A leucine flanked by glutamates and lysines lies in the middle of this binding site, a hydrophobic side chain on a highly charged helical surface. The target is a four helix bundle protein from Chitinophagaceae, possibly one domain of a larger chain, and the binder is a nanobody.

Target sequence: MVYKLGDLEVYNLAEDYSNLIWEIVEKWDSFAKFGLGRQITDAADSISANIAEGYGRYFLKENINFCFYARGSLLETKSWLRKCVTRNLIEKEKHELLLQQLETIHKKLNGYIKVLKTNLQKQNTTTNKQVN

Starting nanobody: DVQLVESGGGLVQPGGSLRLSCAASGFTISIYLMGWFRQAPGKEREFIGGISVRNGVTYYAVSVKGRFTISRDNSKNTLYLQMNSLRPEDTAVYYCAALGRSSGIPGYYLLYWGQGTLVTVSS

The predicted pose of the binder on its target:
């Protein structure tokens, strides 16, 4: 069991990623920064924000639902990254490295969701077997 | 200054093995996105694989999956590419790349490249 949010690996990876995206976007010109830049920063920030909100929820089912929202934001971020390449805001090789890190977060998020689902199933099984 | 220096290239027979090194200076490799690329004569640069920030999860292109392994040694600030079961199609100049923030310059991210190291796979 993770004692605090700051010990949750997927949260830390998502936080680092959102800060990386912020710093990349900040150096773009105003048109790109406040257009596509705002969209990708909002999507990237939402990954860790949704993980954190789910972590703060009392019920495992709520936590899992927020992790699904985080996964949705992750996929949205992938979509914005592709537009960054198409619109010449990020070069192809830089995009490959950024996408690789996002895939790493995706794998870790799915692993976290799996753990949460397993724990929820244990709660349901214990409740259903409650005789004593 | 941020620098990446590849080494370990050379001539090897098909089926052989070779280990490439990418020595980094001017930054800590464990906190940057790093990867390997290669470029055969007359072809576009191809992504080979990479390693994630912090936890070291690796990714590989389909063409090399199962044959190549990426690792890093944080104490030596060095990224490695272990190449096994080499084929003539693996002949290329291999490049190390890093996407990272320069220490002390907030908001400044660059894609850094090494000079490349030539790998030739032939009888």
């Amino acid at each position: 069991m993770v004692y605090k949010l700051g010990d949750l690996e997927v949260y830390n990876l998502a936080e680092d990623y959102s800060n990386l995206i912020w710093e990349i976007v900040e150096k773009w010109d105003s048109f790109a920064k406040f257009g596509l830049g705002r969209q990708i920063t909002d999507a990237a920030d939402s990954i860790s924000a949704n993980i954190a909100e789910g972590y703060g929820r009392y019920f495992l089912k709520e936590n899992i639902n927020f992790c699904f929202y985080a996964r949705g934001s992750l996929l949205e971020t992938k979509s914005w990254l592709r537009k960054c390449v198409t619109r010449n805001l990020i070069e192809k090789e830089k995009h490959e490295l950024l996408l690789q890190q996002l895939e790493t977060i995706h794998k870790k998020l799915n692993g976290y969701i799996k753990v949460l689902k397993t724990n929820l199933q244990k709660q349901n099984t214990t409740t259903n077997k409650q005789v004593n | 200054d941020v620098q990446l220096v590849e080494s370990g290239g050379g001539l090897v027979q098909p089926g052989g093995s070779l280990r490439l090194s990418c020595a980094a200076s001017g930054f800590t490799i464990s906190i940057y996105l790093m990867g390997w690329f290669r470029q055969a004569p007359g072809k576009e640069r191809e992504f080979i694989g990479g390693i994630s920030v912090r936890n070291g999860v690796t990714y590989y292109a389909v063409s090399v999956k199962g044959r190549f392994t990426i690792s890093r040694d944080n104490s030596k600030n060095t990224l490695y590419l272990q190449m096994n079961s080499l084929r003539p199609e693996d002949t290329a100049v291999y490049y190390c790349a890093a996407l990272g923030r320069s220490s002390g310059i907030p908001g400044y991210y660059l894609l850094y490249w090494g000079q490349g190291t030539l790998v030739t796979v032939s009888s």

Every structure here is predicted, and every verdict on binding is computed from those structures rather than measured. Residues are numbered sequentially along each chain, not by an antibody scheme.

That leucine is the target's Leu97. In the starting model, the binder's CDR1 lies over it, CDR2 reaches target Asp16 and Gln100, and CDR3 covers target Leu20, Glu23 and Lys94. Each variant is built on, and compared with, the best design so far, called the reference.

With Leu33Ala in CDR1, predicted binding weakens. The binder's Leu33 rests against target Leu97, Leu98 and Gln101. Alanine is probably too short to fill that space, though the variant cannot be placed reliably on the target.

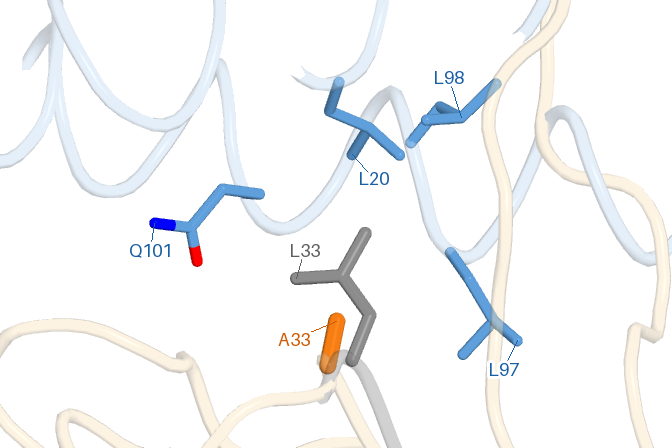
Leu33Ala, laid onto the reference pose, with the old side chain gray, the new one orange, and target Leu20, Leu97, Leu98 and Gln101 blue. Throughout, dashed lines are the polar contacts of just the one model drawn; the description keeps to bonds found in a majority of the models.

The likely effect of Met34Ser/Tyr59Trp is that modelled binding gets neither stronger nor weaker. Met34 in CDR1 only grazes target Leu97, while Tyr59 in CDR2 lies against target Gln100. The new contacts are uncertain, and the pair is not kept.

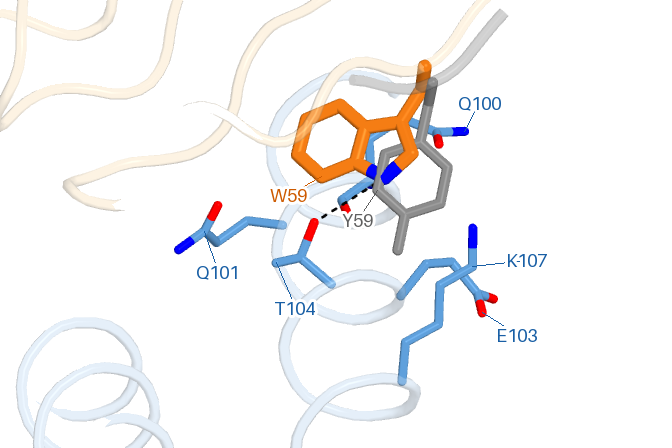
Tyr59Trp beside target Gln100, Gln101 and Thr104.

Leu99Glu in CDR3 is predicted to impair binding. This binder leucine contacts target Lys94 and Leu98. The variant has no trustworthy pose, but burying a carboxylate beside a leucine may cost more than the nearby lysine can repay.

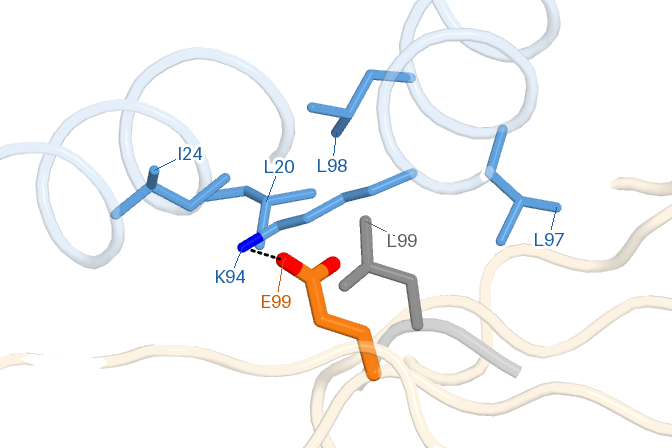
Leu99Glu among target Leu20, Lys94, Leu97 and Leu98.

Gly107Lys, also in CDR3, is a computed regression from the reference. The glycine only brushes target Glu23 and Lys27. Lysine might restrict the loop or repel Lys27, but the modelled complex is too uncertain to tell.

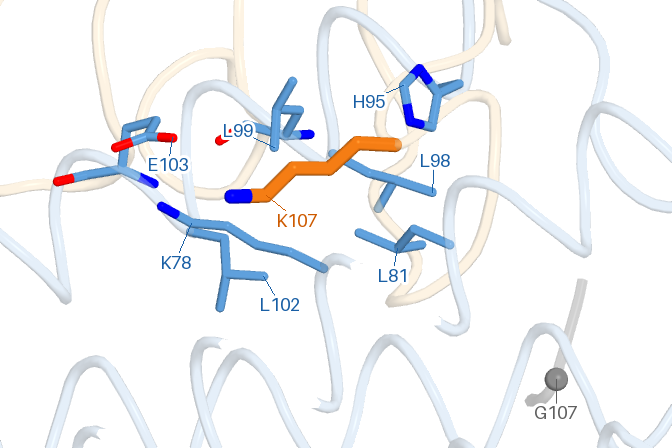
Gly107Lys overlaid on the reference pose, with target Lys78, Leu81, His95 and Leu98.

With Leu33Ser/Gly107Glu, binding is expected to weaken. A small polar group replaces the leucine facing target Leu97 and Leu98, and the glycine near target Glu23 becomes an acid. Either could hurt, and no dependable pose is available to separate them.

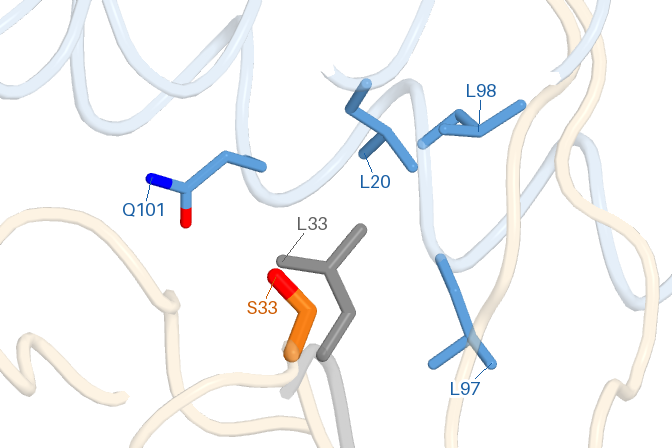
Leu33Ser overlaid on the reference pose, near target Leu20, Leu97, Leu98 and Gln101.

The predicted effect of Met34Leu/Arg54Trp is weaker binding. Met34 hardly meets the target, whereas Arg54 in CDR2 forms a salt bridge with target Asp16. Tryptophan cannot supply that charge, a plausible cause, although the mutations come together and their placement is unresolved.

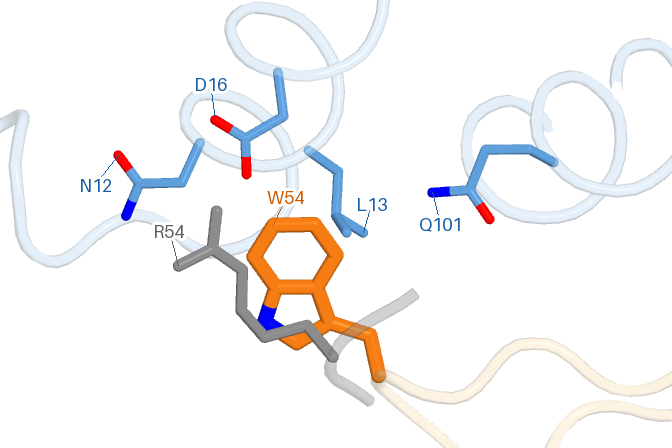
Arg54Trp beside target Asn12, Leu13 and Asp16.

Gly35Leu/Tyr109Arg probably impairs binding, according to the model. Gly35 in CDR1 skims target Leu97, and Tyr109 in CDR3 lies on target Leu20 and Glu23. Crowding at the first position or lost aromatic packing at the second could be responsible, but the variant's geometry is unsettled.

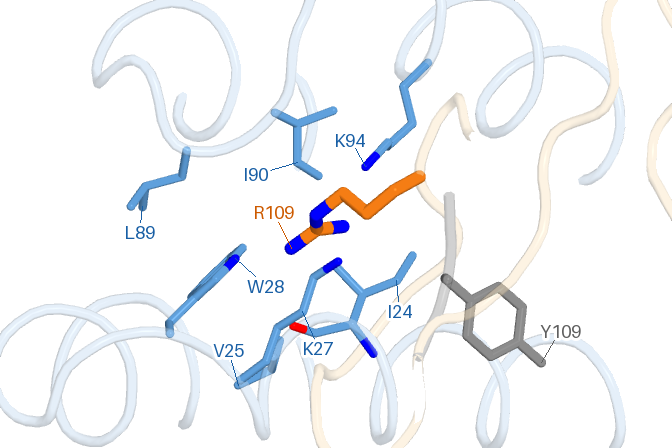
Tyr109Arg overlaid on the reference pose, with target Ile24, Lys27, Trp28 and Lys94.

Leu33Val is a predicted step down from the reference. Its pose is unreliable, but valine keeps the hydrophobic character while shortening the side chain. Together with alanine, it suggests that reaching target Leu97, Leu98 and Gln101 requires leucine's length or shape.

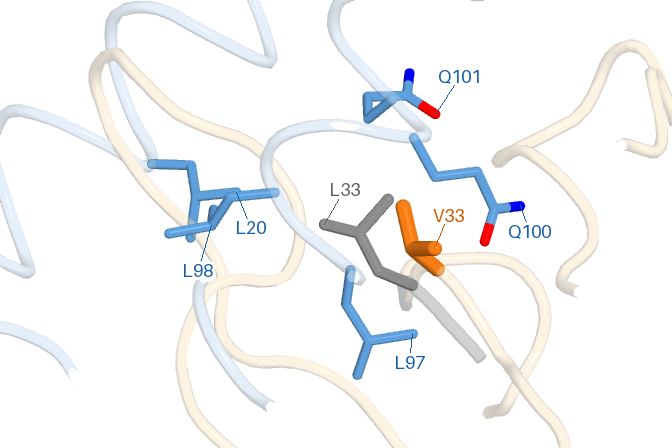
Leu33Val overlaid on the reference pose, facing target Leu20, Leu97, Leu98 and Gln101.

With Ile29Ser in CDR1, computed binding weakens. Ile29 has no consistent contact with the target and the variant has no secure placement, so contacts do not explain this result. The isoleucine may support the loop from within.

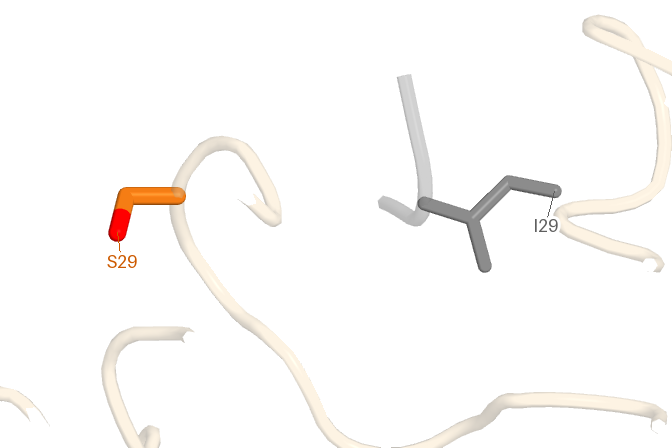
Ile29Ser overlaid on the reference pose, with no target residue near enough to draw.

The expected effect of Tyr32Arg/Tyr59Phe is that binding gets much stronger. Tyr32 in CDR1 has no regular partner, but Arg32 forms salt bridges with target Asp16 and Glu23, hydrogen-bonds to the Asp16 backbone and lies along Leu20. These target residues fall on successive turns of one helix, an arrangement that suits a long side chain with a positive tip. The binder's Phe59 retains target Gln100 and adds Gln101.

Elsewhere, binder Phe47 gains target Leu97, and binder Asn55 trades its hydrogen bond to Glu9 for contact with Leu13. Binder Val57 and Leu99 lose target Thr104 and Leu98 respectively, and binder Lys65 approaches the like-charged target Lys107. This comparison cannot divide the credit between the mutations, and both enter the new reference.

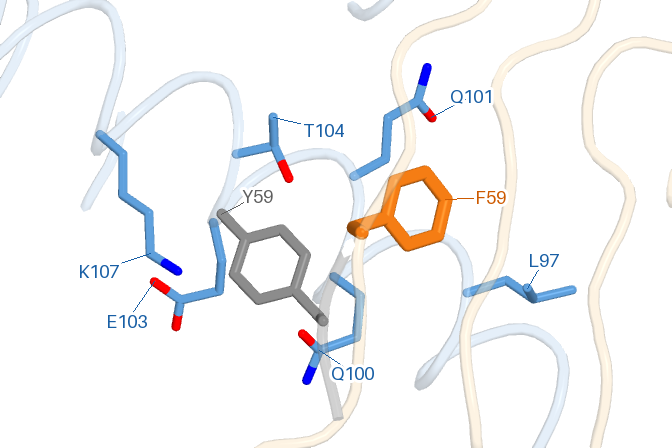
Tyr59Phe beside target Leu97, Gln100, Gln101 and Thr104.

Asn55Tyr in CDR2 is predicted to improve binding. Asparagine touches target Leu13, while tyrosine spreads across Asn12, Leu13 and Asp16. The broad ring probably covers this stretch of helix better, and the mutation is carried forward.

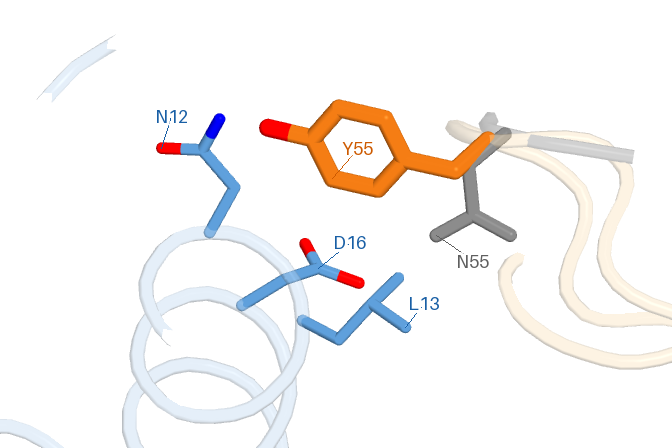
Asn55Tyr against target Asn12, Leu13 and Asp16.

Tyr55Leu/Tyr109Ala shows essentially no computed change from the reference. Leu55 keeps target Asn12 and Leu13 but not Asp16. Tyr109 contacts target Leu20, Glu23 and Ile24 and hydrogen-bonds to Glu23 and Lys94, whereas Ala109 meets only Glu23, through packing and a bond between backbones. Binder Arg32 also loses its salt bridge to Asp16. New packing of binder Leu99 on target Leu98, and of binder Arg101 on Glu23, may compensate. The reference stands.

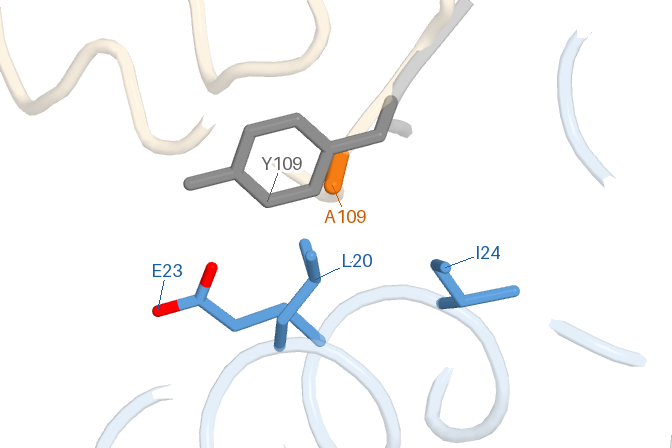
Tyr109Ala beside target Leu20, Glu23 and Ile24.

With Arg54Gly, modelled binding weakens. The salt bridge to target Asp16 disappears, and glycine makes no lasting contact in its place. This single mutation suggests that Arg54 contributes even when binder Arg32 engages the same aspartate, although added loop flexibility could also matter.

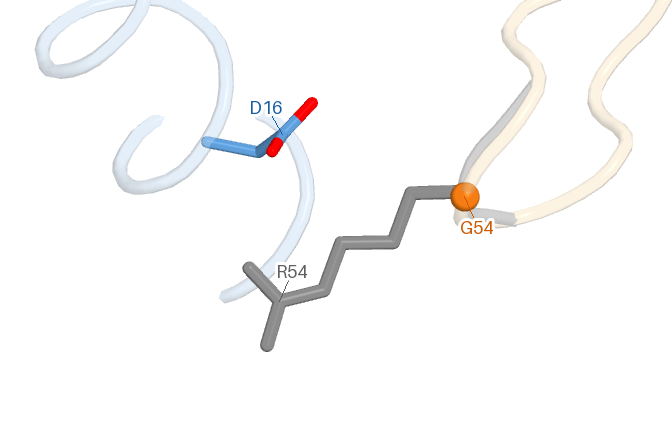
Arg54Gly opposite target Asp16.

The likely effect of Phe59Tyr is that predicted binding gets weaker. Both rings contact target Gln100 and Gln101, so the contacts offer no explanation, though the hydroxyl may be costly to remove from water. This reversal isolates position 59 and supports a contribution from phenylalanine itself.

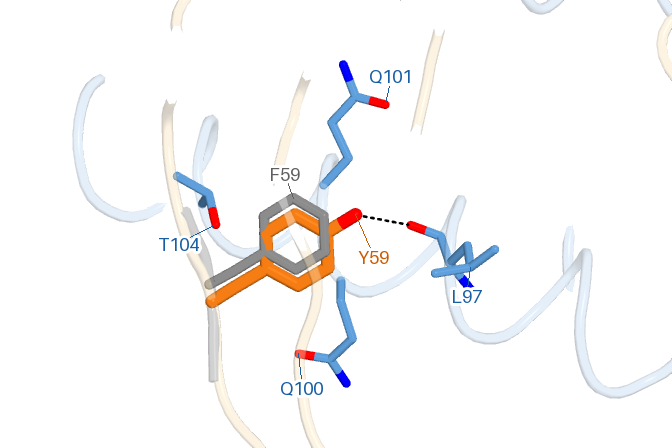
Phe59Tyr beside target Leu97, Gln100, Gln101 and Thr104.

Tyr108Trp in CDR3 probably makes no real difference to computed binding. Either ring leans on target Lys27, and the larger one finds no further partner. It is not adopted.

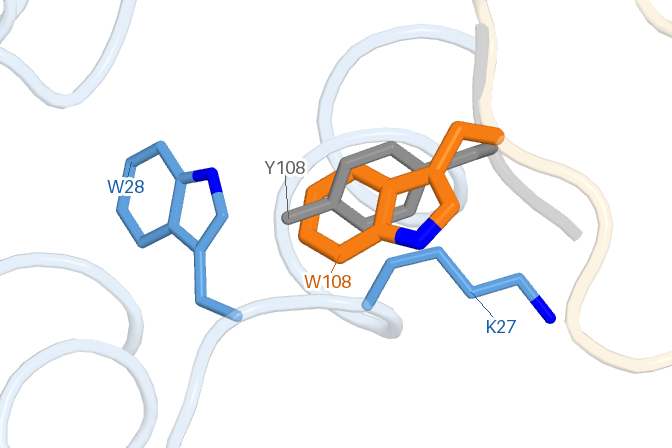
Tyr108Trp near target Lys27 and Trp28.

Leu33Ile/Tyr55His is a large predicted regression from the reference. Ile33 keeps target Leu97 and Gln101 but loses Leu20, while His55 keeps target Asn12 and Leu13 but loses Asp16. Leucine at 55 gives up the same contact in a variant that holds level, which casts suspicion on isoleucine's branching close to the backbone. Neither mutation is tested alone, however.

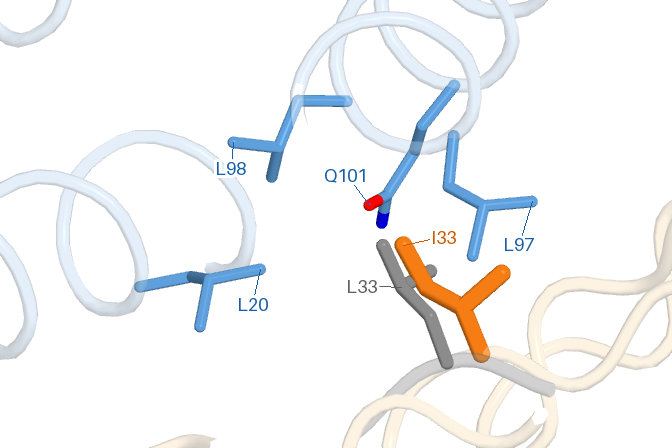
Leu33Ile among target Leu20, Leu97, Leu98 and Gln101.

With Tyr108Glu, predicted binding improves. Tyrosine rests on target Lys27, whereas glutamate scarcely reaches it, so packing does not explain the gain. A longer-range attraction to the lysine or better solvation is plausible, although no salt bridge is modelled. Glu108 joins the reference.

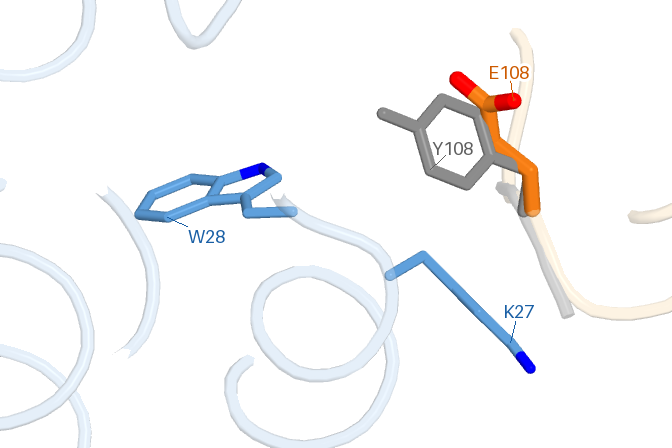
Tyr108Glu near target Lys27 and Trp28.

The expected effect of Ser52Arg in CDR2 is weaker binding. Serine sits against target Gln101, while arginine forms a salt bridge with target Asp16. Meanwhile, binder Arg32 loses its salt bridge and hydrogen bond to Asp16 and its packing on Leu20. The new arginine appears to displace a better-placed one.

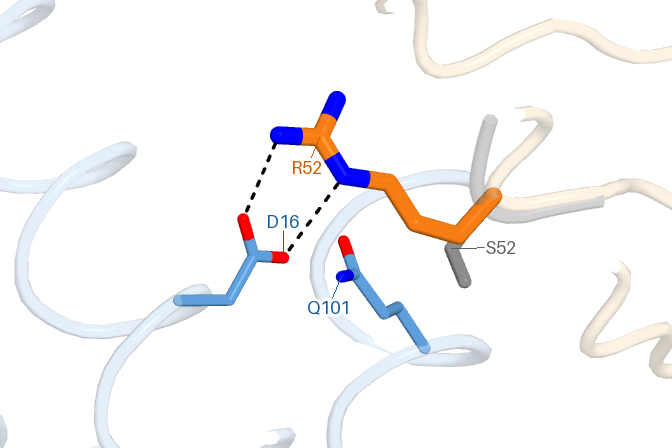
Ser52Arg with target Asp16 and Gln101.

The best design overall carries Tyr32Arg/Asn55Tyr/Tyr59Phe/Tyr108Glu. Its predicted binding is far better than that of the start, and its interface is modelled with confidence.

Final nanobody: DVQLVESGGGLVQPGGSLRLSCAASGFTISIRLMGWFRQAPGKEREFIGGISVRYGVTFYAVSVKGRFTISRDNSKNTLYLQMNSLRPEDTAVYYCAALGRSSGIPGEYLLYWGQGTLVTVSS

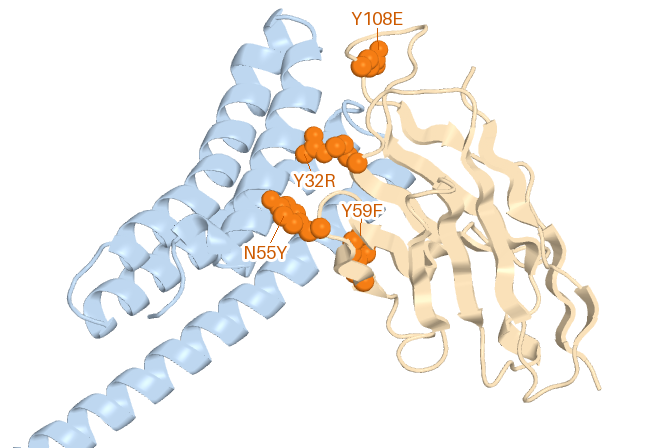
The whole final complex, with the target pale blue, the binder pale orange and the side chains that differ from the start as orange spheres.

Against this target, the predictions favor a closely fitted hydrophobic center with complementary charges around it. At the center, binder position 33 prefers leucine, which reaches target Leu20, Leu97, Leu98 and Gln101, and position 99 prefers leucine to glutamate. Binder Arg32, Arg54 and Arg101 pair with the acidic stripe of target Asp16 and Glu23. Tyrosine at 55 covers target Asn12, Leu13 and Asp16, phenylalanine at 59 covers target Gln100 and Gln101, and glutamate is favored over a ring at 108, near target Lys27. Binder Phe37, Glu44, Phe47, Leu111 and Trp113 extend the modelled interface over the target from Glu91 to Gln100, though no variant tests them.

The predictions disfavor shortening Leu33, removing Arg54, restoring the hydroxyl at 59, and placing serine at 29 or lysine at 107. They also argue against arginine at 52, where a new salt bridge seems to come at the expense of contacts the binder already makes.